Engineer: An arginine on a helix marks this site, alongside a strand surface and several histidines. The target is a BolA family transcriptional regulator from Alphaproteobacteria, and the design is a 78-residue minibinder.

Target: MSDKQAADRPVALAIETKLRQALHPTHLKIIDESGLHAGHAGARAGGESHFRVEIEAASFMGLSRVERQRRVHAVLASELAEPVHALSLSLTAPGERAPKP

Starting binder: MDELEKYIKELDPELTPDQIEFAKFKYELVSESMERRGVSKEKQEEILKELMPYIIAVAKNEDVDELDIKDRILRLLQ

A model of the two together, with the target as the first chain:
């Protein structure tokens, strides 16, 4: 990952860095969907406001859906305060994966 | 049974305990977001009532876009 990409997508890089450090995921996918969920005027304001994140991590073993959500929200508290408006999460433990995409 | 849980069960009696817990969690997140924005209690109640069917759908792990909920909040605050 280059410094140019970090400059272009600073929020996505921060999310990725924090999630890898806190959760050590076996799978991590981060998608900026800000343009695809444009409501009227607000969603066009600059991108990096709407993310879909898929995480597979052993540390989710035995945790409820709410506990997994709370952990991710705690890790990303700064980003969720600003500028991220919405975060869609798919949080799984190893062995829970749905059929391949 | 607290009052929020009772309300959620009235809207969908088939929810499991885990789904109810998730719906309560999302309700609290939306409420906290509106409180930080200075939204009046009256407006908060109006918005949460409008959003409750969507919160329940997400709790059931259906293909409901959580991001649409945030956009709906913003639209209702206009």
């Amino acid at each position: 990952m280059s410094d140019k990409q970090a400059a272009d997508r600073p929020v996505a890089l921060a999310i990725e860095t924090k999630l890898r450090q806190a959760l050590h995921p076996t799978h991590l996918k981060i998608i900026d969907e800000s343009g695809l969920h444009a409501g009227h005027a607000g969603a066009r304001a600059g991108g990096e406001s709407h993310f879909r994140v898929e995480i597979e991590a052993a540390s989710f073993m035995g945790l409820s859906r709410v506990e997994r959500q709370r952990r991710v929200h705690a890790v990303l508290a700064s980003e969720l305060a600003e500028p991220v408006h919405a975060l869609s999460l798919s949080l799984t433990a190893p062995g829970e994966r749905a059929p391949k995409p | 049974m607290d009052e929020l849980e009772k309300y959620i069960k009235e809207l969908d009696p088939e929810l499991t305990p885990d789904q109810i817990e998730f719906a309560k969690f999302k309700y609290e997140l939306v409420s906290e977001s509106m409180e930080r924005r200075g939204v009046s209690k009256e407006k908060q109640e109006e918005i949460l009532k409008e959003l409750m069917p969507y919160i329940i759908a997400v709790a059931k792990n259906e293909d409901v876009d959580e991001l649409d909920i945030k956009d709906r909040i913003l639209r209702l605050l206009q």

Analyst: Every structure and binding change here comes from computer prediction, with nothing measured at the bench. Each candidate is compared with the reference, the best design so far.

Engineer: Binder F25, on helix 2, rests against target V66, Q69 and R70, while E66, on helix 4, grazes target Q69, L87 and S88. Should F25V/E66D go into affinity maturation?

Analyst: No, it is predicted to undermine binding badly, and no reliable pose emerges. Valine may be too small to replace the ring, though either swap could be responsible.

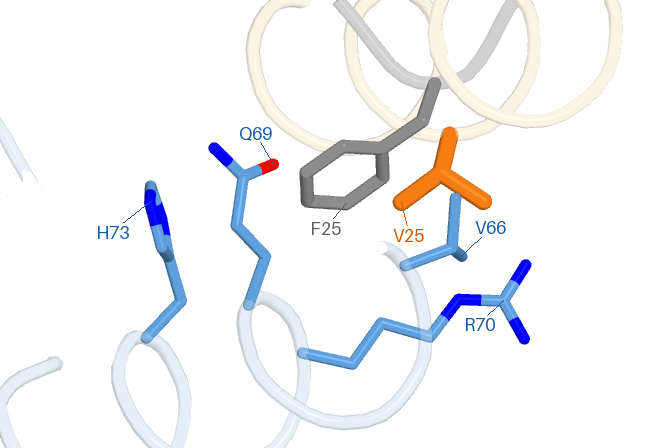
F25V is shown with the old side chain gray, the new one orange, and target V66, Q69, R70 and H73 blue. These views use one predicted model apiece and draw its polar contacts as dashes; the description keeps to bonds found in a majority of the models.

Engineer: Binder E21, on helix 2, lies against target V66. Is E21W deleterious?

Analyst: Yes, severely so in the prediction. The binder's placement becomes uncertain, so crowding by the bulky indole is only a guess.

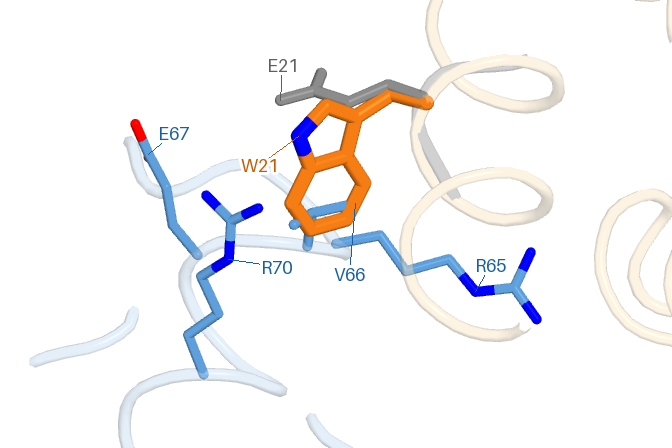
E21W is overlaid on the earlier pose, near target R65, V66, E67 and R70.

Engineer: The backbone of binder A59, on helix 3, hydrogen-bonds to target R65. Is it true, as my colleague thinks, that A59V binds more poorly?

Analyst: Yes, predicted binding is weaker, with no dependable pose. A branched side chain may fit poorly where the backbone approaches the arginine.

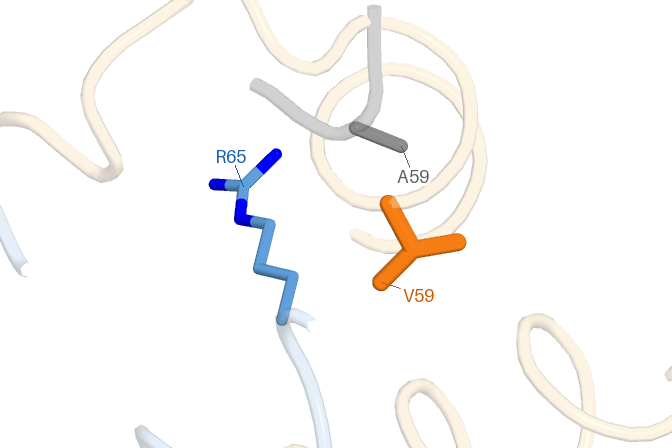
A59V is shown beside target R65.

Engineer: On binder helix 4, I73 has no stable contact and L74 just reaches target H85. Is I73M/L74D worse than the reference?

Analyst: No, it is modelled as better and becomes the reference. M73 brushes target H85, while D74 sits against target A41 and hydrogen-bonds to H85 and the G42 backbone. Leucine's side chain cannot make those bonds, which may explain the gain, though neither swap is isolated.

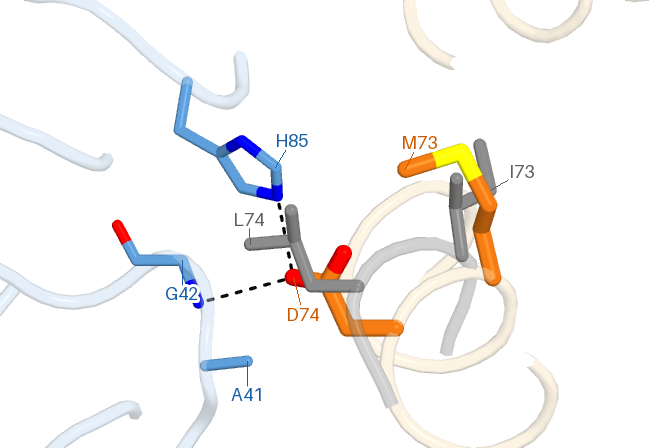
I73M/L74D is shown with target A41, G42 and H85.

Engineer: Binder A59 bonds to target R65, and K70, on helix 4, contacts target H85 and A86, hydrogen-bonding to the H85 backbone. Should A59T/K70R go forward?

Analyst: No, it is expected to weaken binding. Both new residues keep those contacts, but binder V58 loses its backbone bond to target R65. Branching at binder position 59 may again be unwelcome, although K70R could contribute.

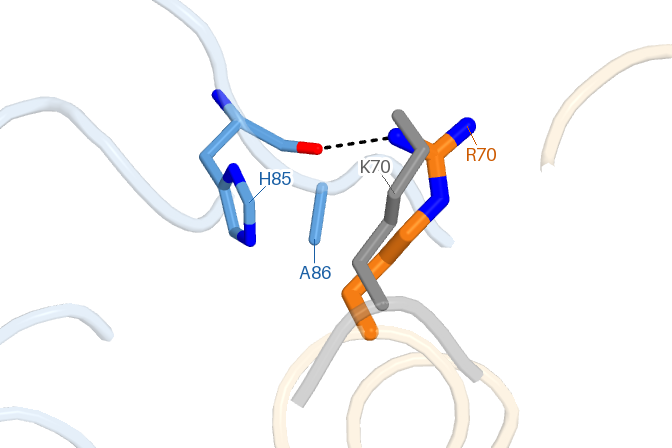
K70R is shown with target H85 and A86.

Engineer: Binder loop residue D65 forms a salt bridge with target R52, and E66 skims target L87, S88 and L89. Is D65K/E66I deleterious?

Analyst: Yes, predicted binding falls sharply. K65 puts a positive charge near target R52, and I66 finds no lasting contact. The binder shifts, losing contacts with target Q69, R65 and A86. Charge repulsion is a plausible contributor.

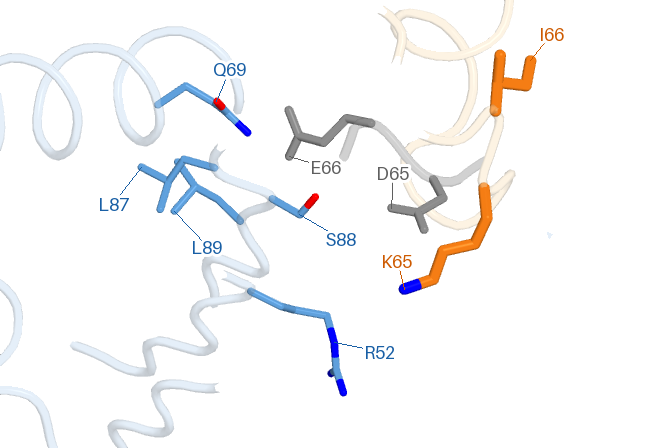
D65K/E66I is shown with target R52, Q69, L87, S88 and L89.

Engineer: Binder E66 only skims that target strand. My colleague expects E66M to bind more poorly. Is that so?

Analyst: Yes, the prediction agrees. M66 grazes target L87, and the bond from binder V58 to target R65 disappears. Such faint local contacts do not explain the decline well.

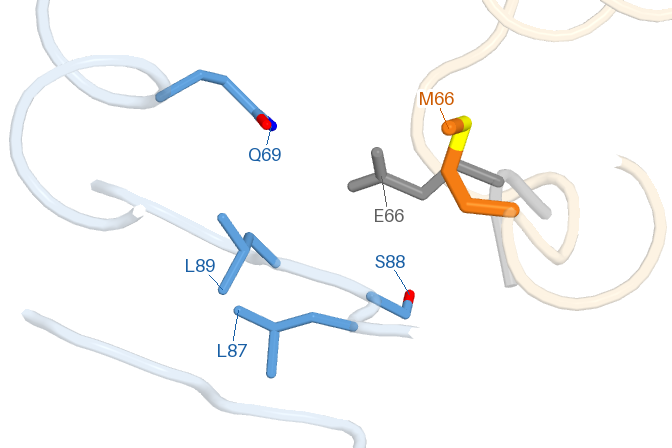
E66M is shown with target Q69, L87, S88 and L89.

Engineer: Binder K26, on helix 2, hydrogen-bonds to target Q69. Is K26T worse than the reference?

Analyst: Yes, computed binding is far worse, without a trustworthy pose. Threonine is probably too short to reach the glutamine.

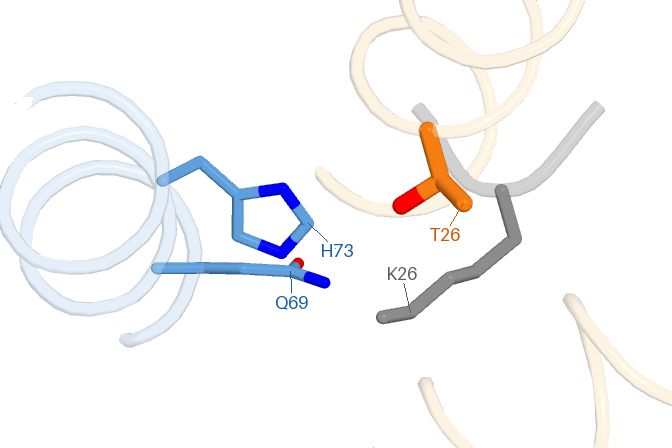
K26T is shown with target Q69 and H73.

Engineer: On binder helix 2, D18 lightly touches target S64, and R37 brushes target H85. Should D18H/R37Q go into maturation?

Analyst: No, it is predicted to reduce binding. Neither new residue holds a contact, although binder D74 now rests against target H85. These small changes leave the cause unclear.

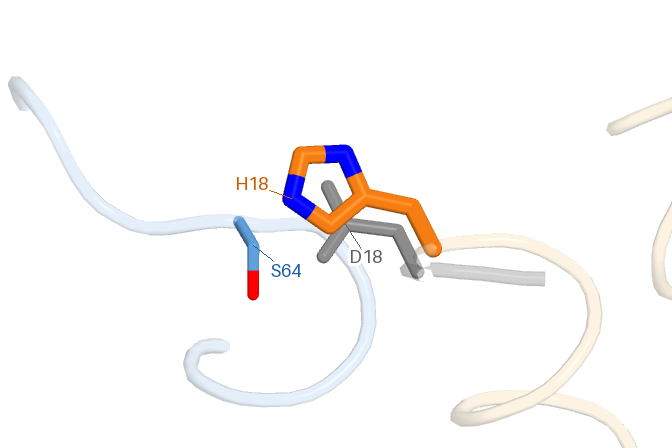
D18H is shown beside target S64.

Engineer: Binder E21 now only grazes target V66 and R70, and D68, on helix 4, grazes target H37. Is E21L/D68Y deleterious?

Analyst: No, it is predicted to be advantageous and becomes the reference. L21 brushes target V66, and Y68 settles against target H37, while binder K70 loses its packing with target A86. Tyrosine's broad contact with the histidine may help, but the gain belongs to the pair.

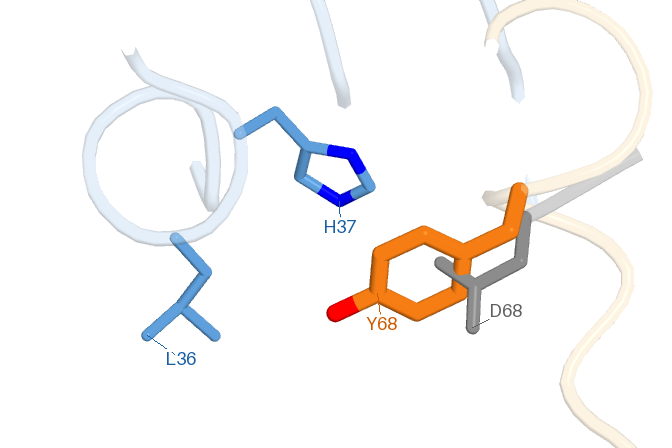
D68Y is shown with target L36 and H37.

Engineer: Binder K26 bonds to target Q69, and loop residue E62 leans on target R65. Does K26T/E62W bind more poorly, as my colleague suspects?

Analyst: Yes, much more poorly in the model, and the pose is unresolved. K26T alone is already costly, so the tryptophan's part is unknown.

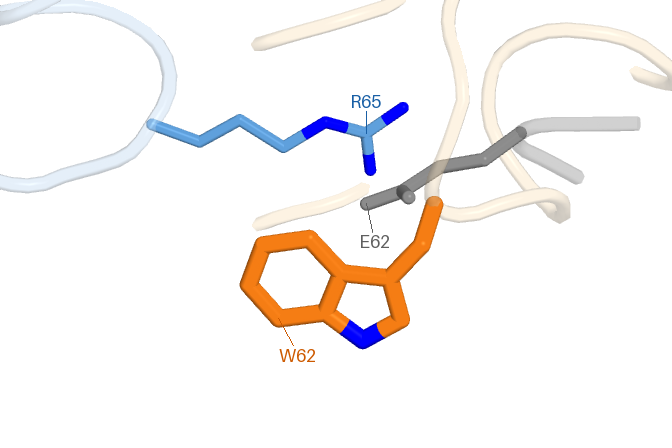
E62W is shown beside target R65.

Engineer: Binder L21 brushes target V66, while K70 lies against target H85 and bonds to its backbone. Is L21N/K70Y worse than the reference?

Analyst: Yes, predicted binding is worse. N21 still brushes target V66, but Y70 trades the H85 contacts for packing against target A86. Binder L67 and Y68 also lose their packing with target histidines. Losing the lysine's hydrogen bond may loosen helix 4.

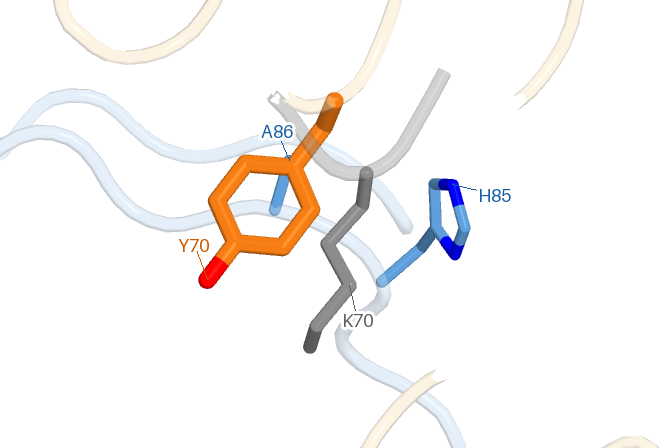
K70Y is shown with target H85 and A86.

Engineer: On binder helix 2, F22 nestles against target R65 and Q69, and E28 forms a salt bridge with target R70. Should F22Y/E28Y go forward?

Analyst: No, it is expected to damage binding greatly, and no convincing pose remains. The added hydroxyl at position 22, the removed charge at 28, or both could be responsible.

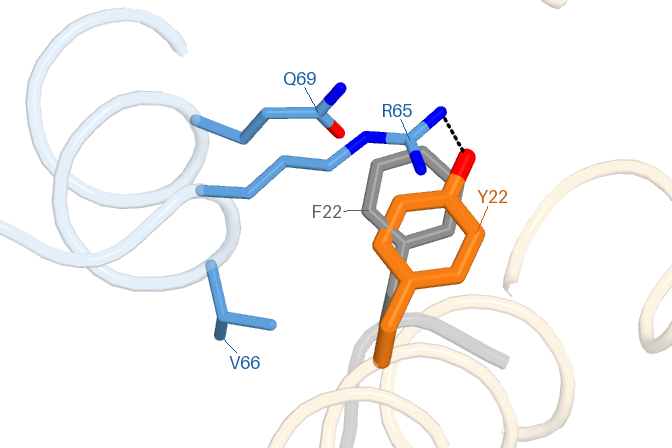
F22Y is shown with target R65, V66 and Q69.

Engineer: Binder F22 and E62 both contact target R65. Is F22Y/E62R deleterious?

Analyst: Yes, strongly so by prediction, again without a settled pose. Suspicion falls on the shared F22Y, but R62 could also repel target R65.

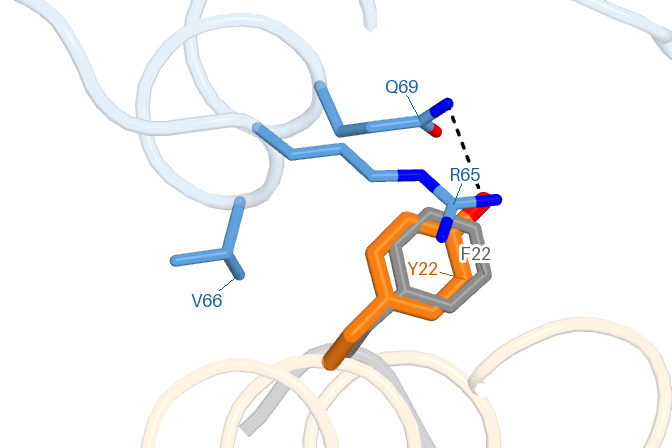
F22Y is drawn near target R65, V66 and Q69.

Engineer: In this reference, binder E66 rests on target S88 and hydrogen-bonds to the L89 backbone. My colleague thinks E66M binds more poorly here. Is that true?

Analyst: Yes, predicted binding is far weaker, and the placement is uncertain. Methionine is a poor substitute for a hydrogen-bonding carboxylate, which may explain why the swap costs more here than earlier.

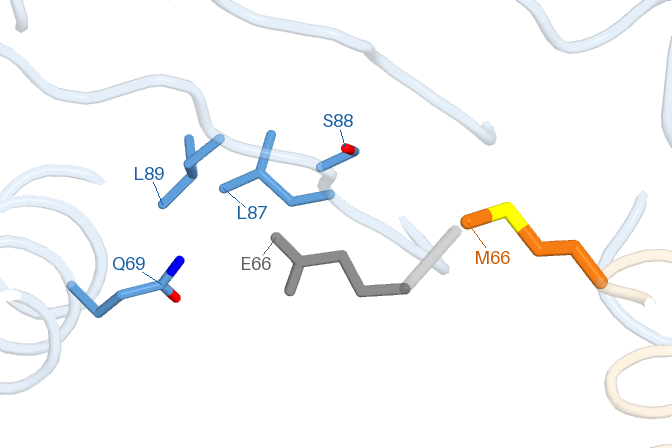
E66M is overlaid on the earlier pose, near target Q69, L87, S88 and L89.

Engineer: Binder F22 lies against target R65 and Q69, with E62 also against R65. Is F22D/E62D worse than the reference?

Analyst: Yes, it is computed to be far worse. Both aspartates form salt bridges with target R65, and D22 hydrogen-bonds to target Q69. However, binder E66 loses its bond to target L89, and binder D74 its packing with target A41. The new charge pairs probably cannot repay the lost contacts and the cost of shedding water.

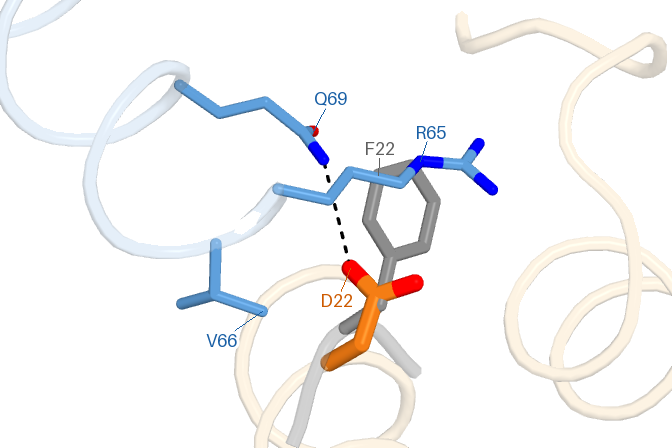
F22D is shown with target R65, V66 and Q69.

Engineer: With binder F22 still against target R65 and Q69, should F22L go into maturation?

Analyst: Yes, it is predicted to boost binding and becomes the reference. L22 contacts target R65, V66 and Q69. Binder L21 closes onto target V66, N61 bonds to target R65, and L67 exchanges target H37 for F51. The binder's E28 salt bridge and E66 hydrogen bond are lost, so neither seems indispensable. A smaller hydrophobic side chain may allow a snugger fit.

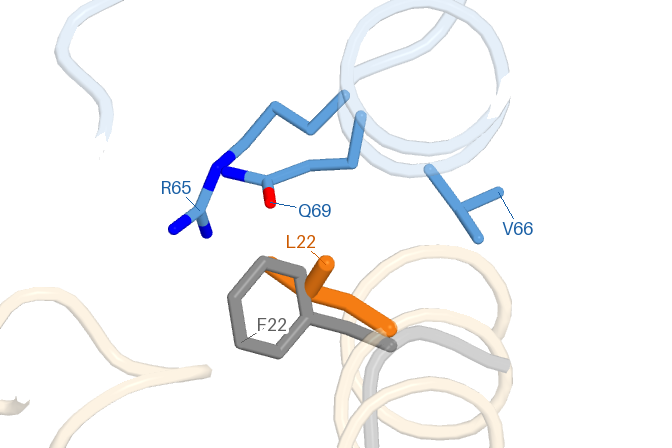
F22L is shown with target R65, V66 and Q69.

Engineer: Binder loop residue V64 has no stable contact, while L67, on helix 4, sits among target E33, F51, R52, A86, L87 and S88. Is V64P/L67F deleterious?

Analyst: Yes, the predicted loss is large. P64 grazes target R52, R65 and S88, while F67 gains target H37 and H50 but leaves R52. Binder V58 replaces N61 in bonding to target R65, and binder D65 loses its salt bridge to target R52, though it also escapes the like-charged E33. The larger ring or the rigid proline may displace the loop.

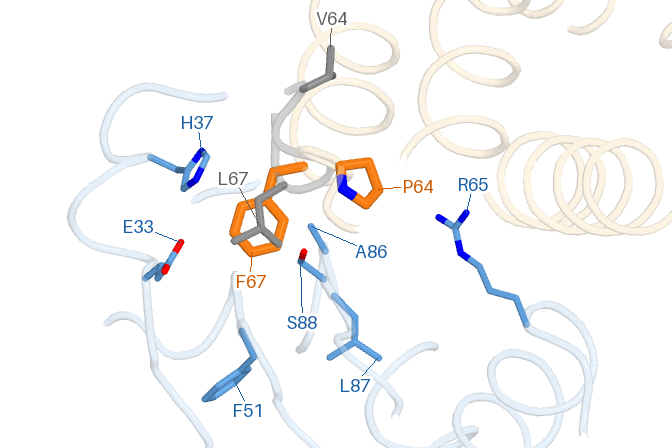
V64P/L67F is shown with target E33, H37, F51, R65, A86, L87 and S88.

Engineer: Binder D74 touches target A41 and hydrogen-bonds to target H85. Is my colleague right that D74S binds more poorly?

Analyst: Yes, far more poorly in the prediction, with no reliable pose. Serine probably lacks the reach or charge needed here, which supports a role for D74 in the earlier gain.

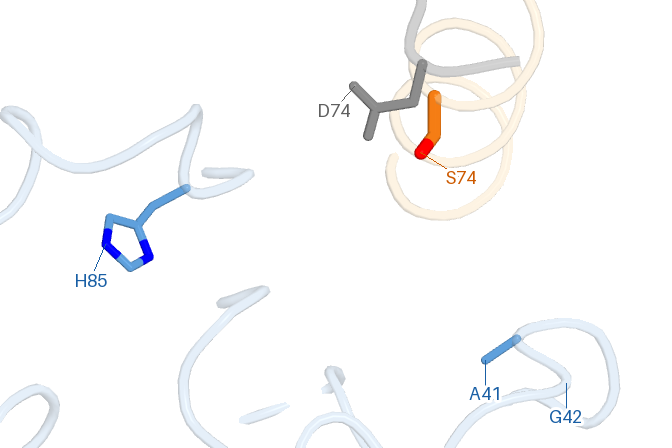
D74S is shown with target A41, G42 and H85.

Engineer: Which design is best overall?

Analyst: The one carrying E21L/F22L/D68Y/I73M/L74D. It is predicted to bind far better than the start, with a confidently modelled interface.

Final binder: MDELEKYIKELDPELTPDQILLAKFKYELVSESMERRGVSKEKQEEILKELMPYIIAVAKNEDVDELYIKDRMDRLLQ

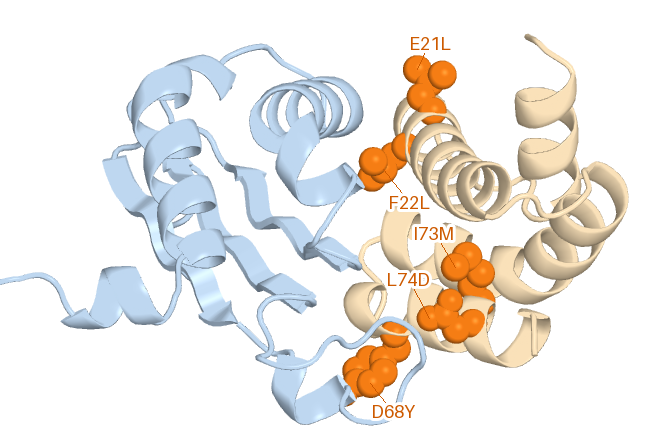
The final complex shows the target in pale blue and the binder in pale orange, with changed side chains as orange spheres.

Engineer: What does this target want from a binder?

Analyst: Along the target helix from R65 to H73, the predictions favor hydrophobic packing from binder L21, L22, F25 and L29, with leucine preferred to phenylalanine at 22. They also favor a long donor, K26, for target Q69, and acceptors for target R65, supplied by binder N61 and the backbone of a small A59.

Across the strands and histidines, they favor acidic binder D65 opposite target R52, aliphatic L67 on the strands, and aromatic Y68 against target H37. Binder D71 bonds to target H37 and H50, though no swap probes it, and binder K70 and D74 hold target H85.

The predictions disfavor tryptophan at binder position 21, branching at 59, methionine at 66, and shorter side chains at 26 or 74. On the less certain evidence of paired swaps, they also argue against tyrosine or aspartate at 22, a smaller residue at 25, positive charge at 65, and aromatic rings at 67 or 70.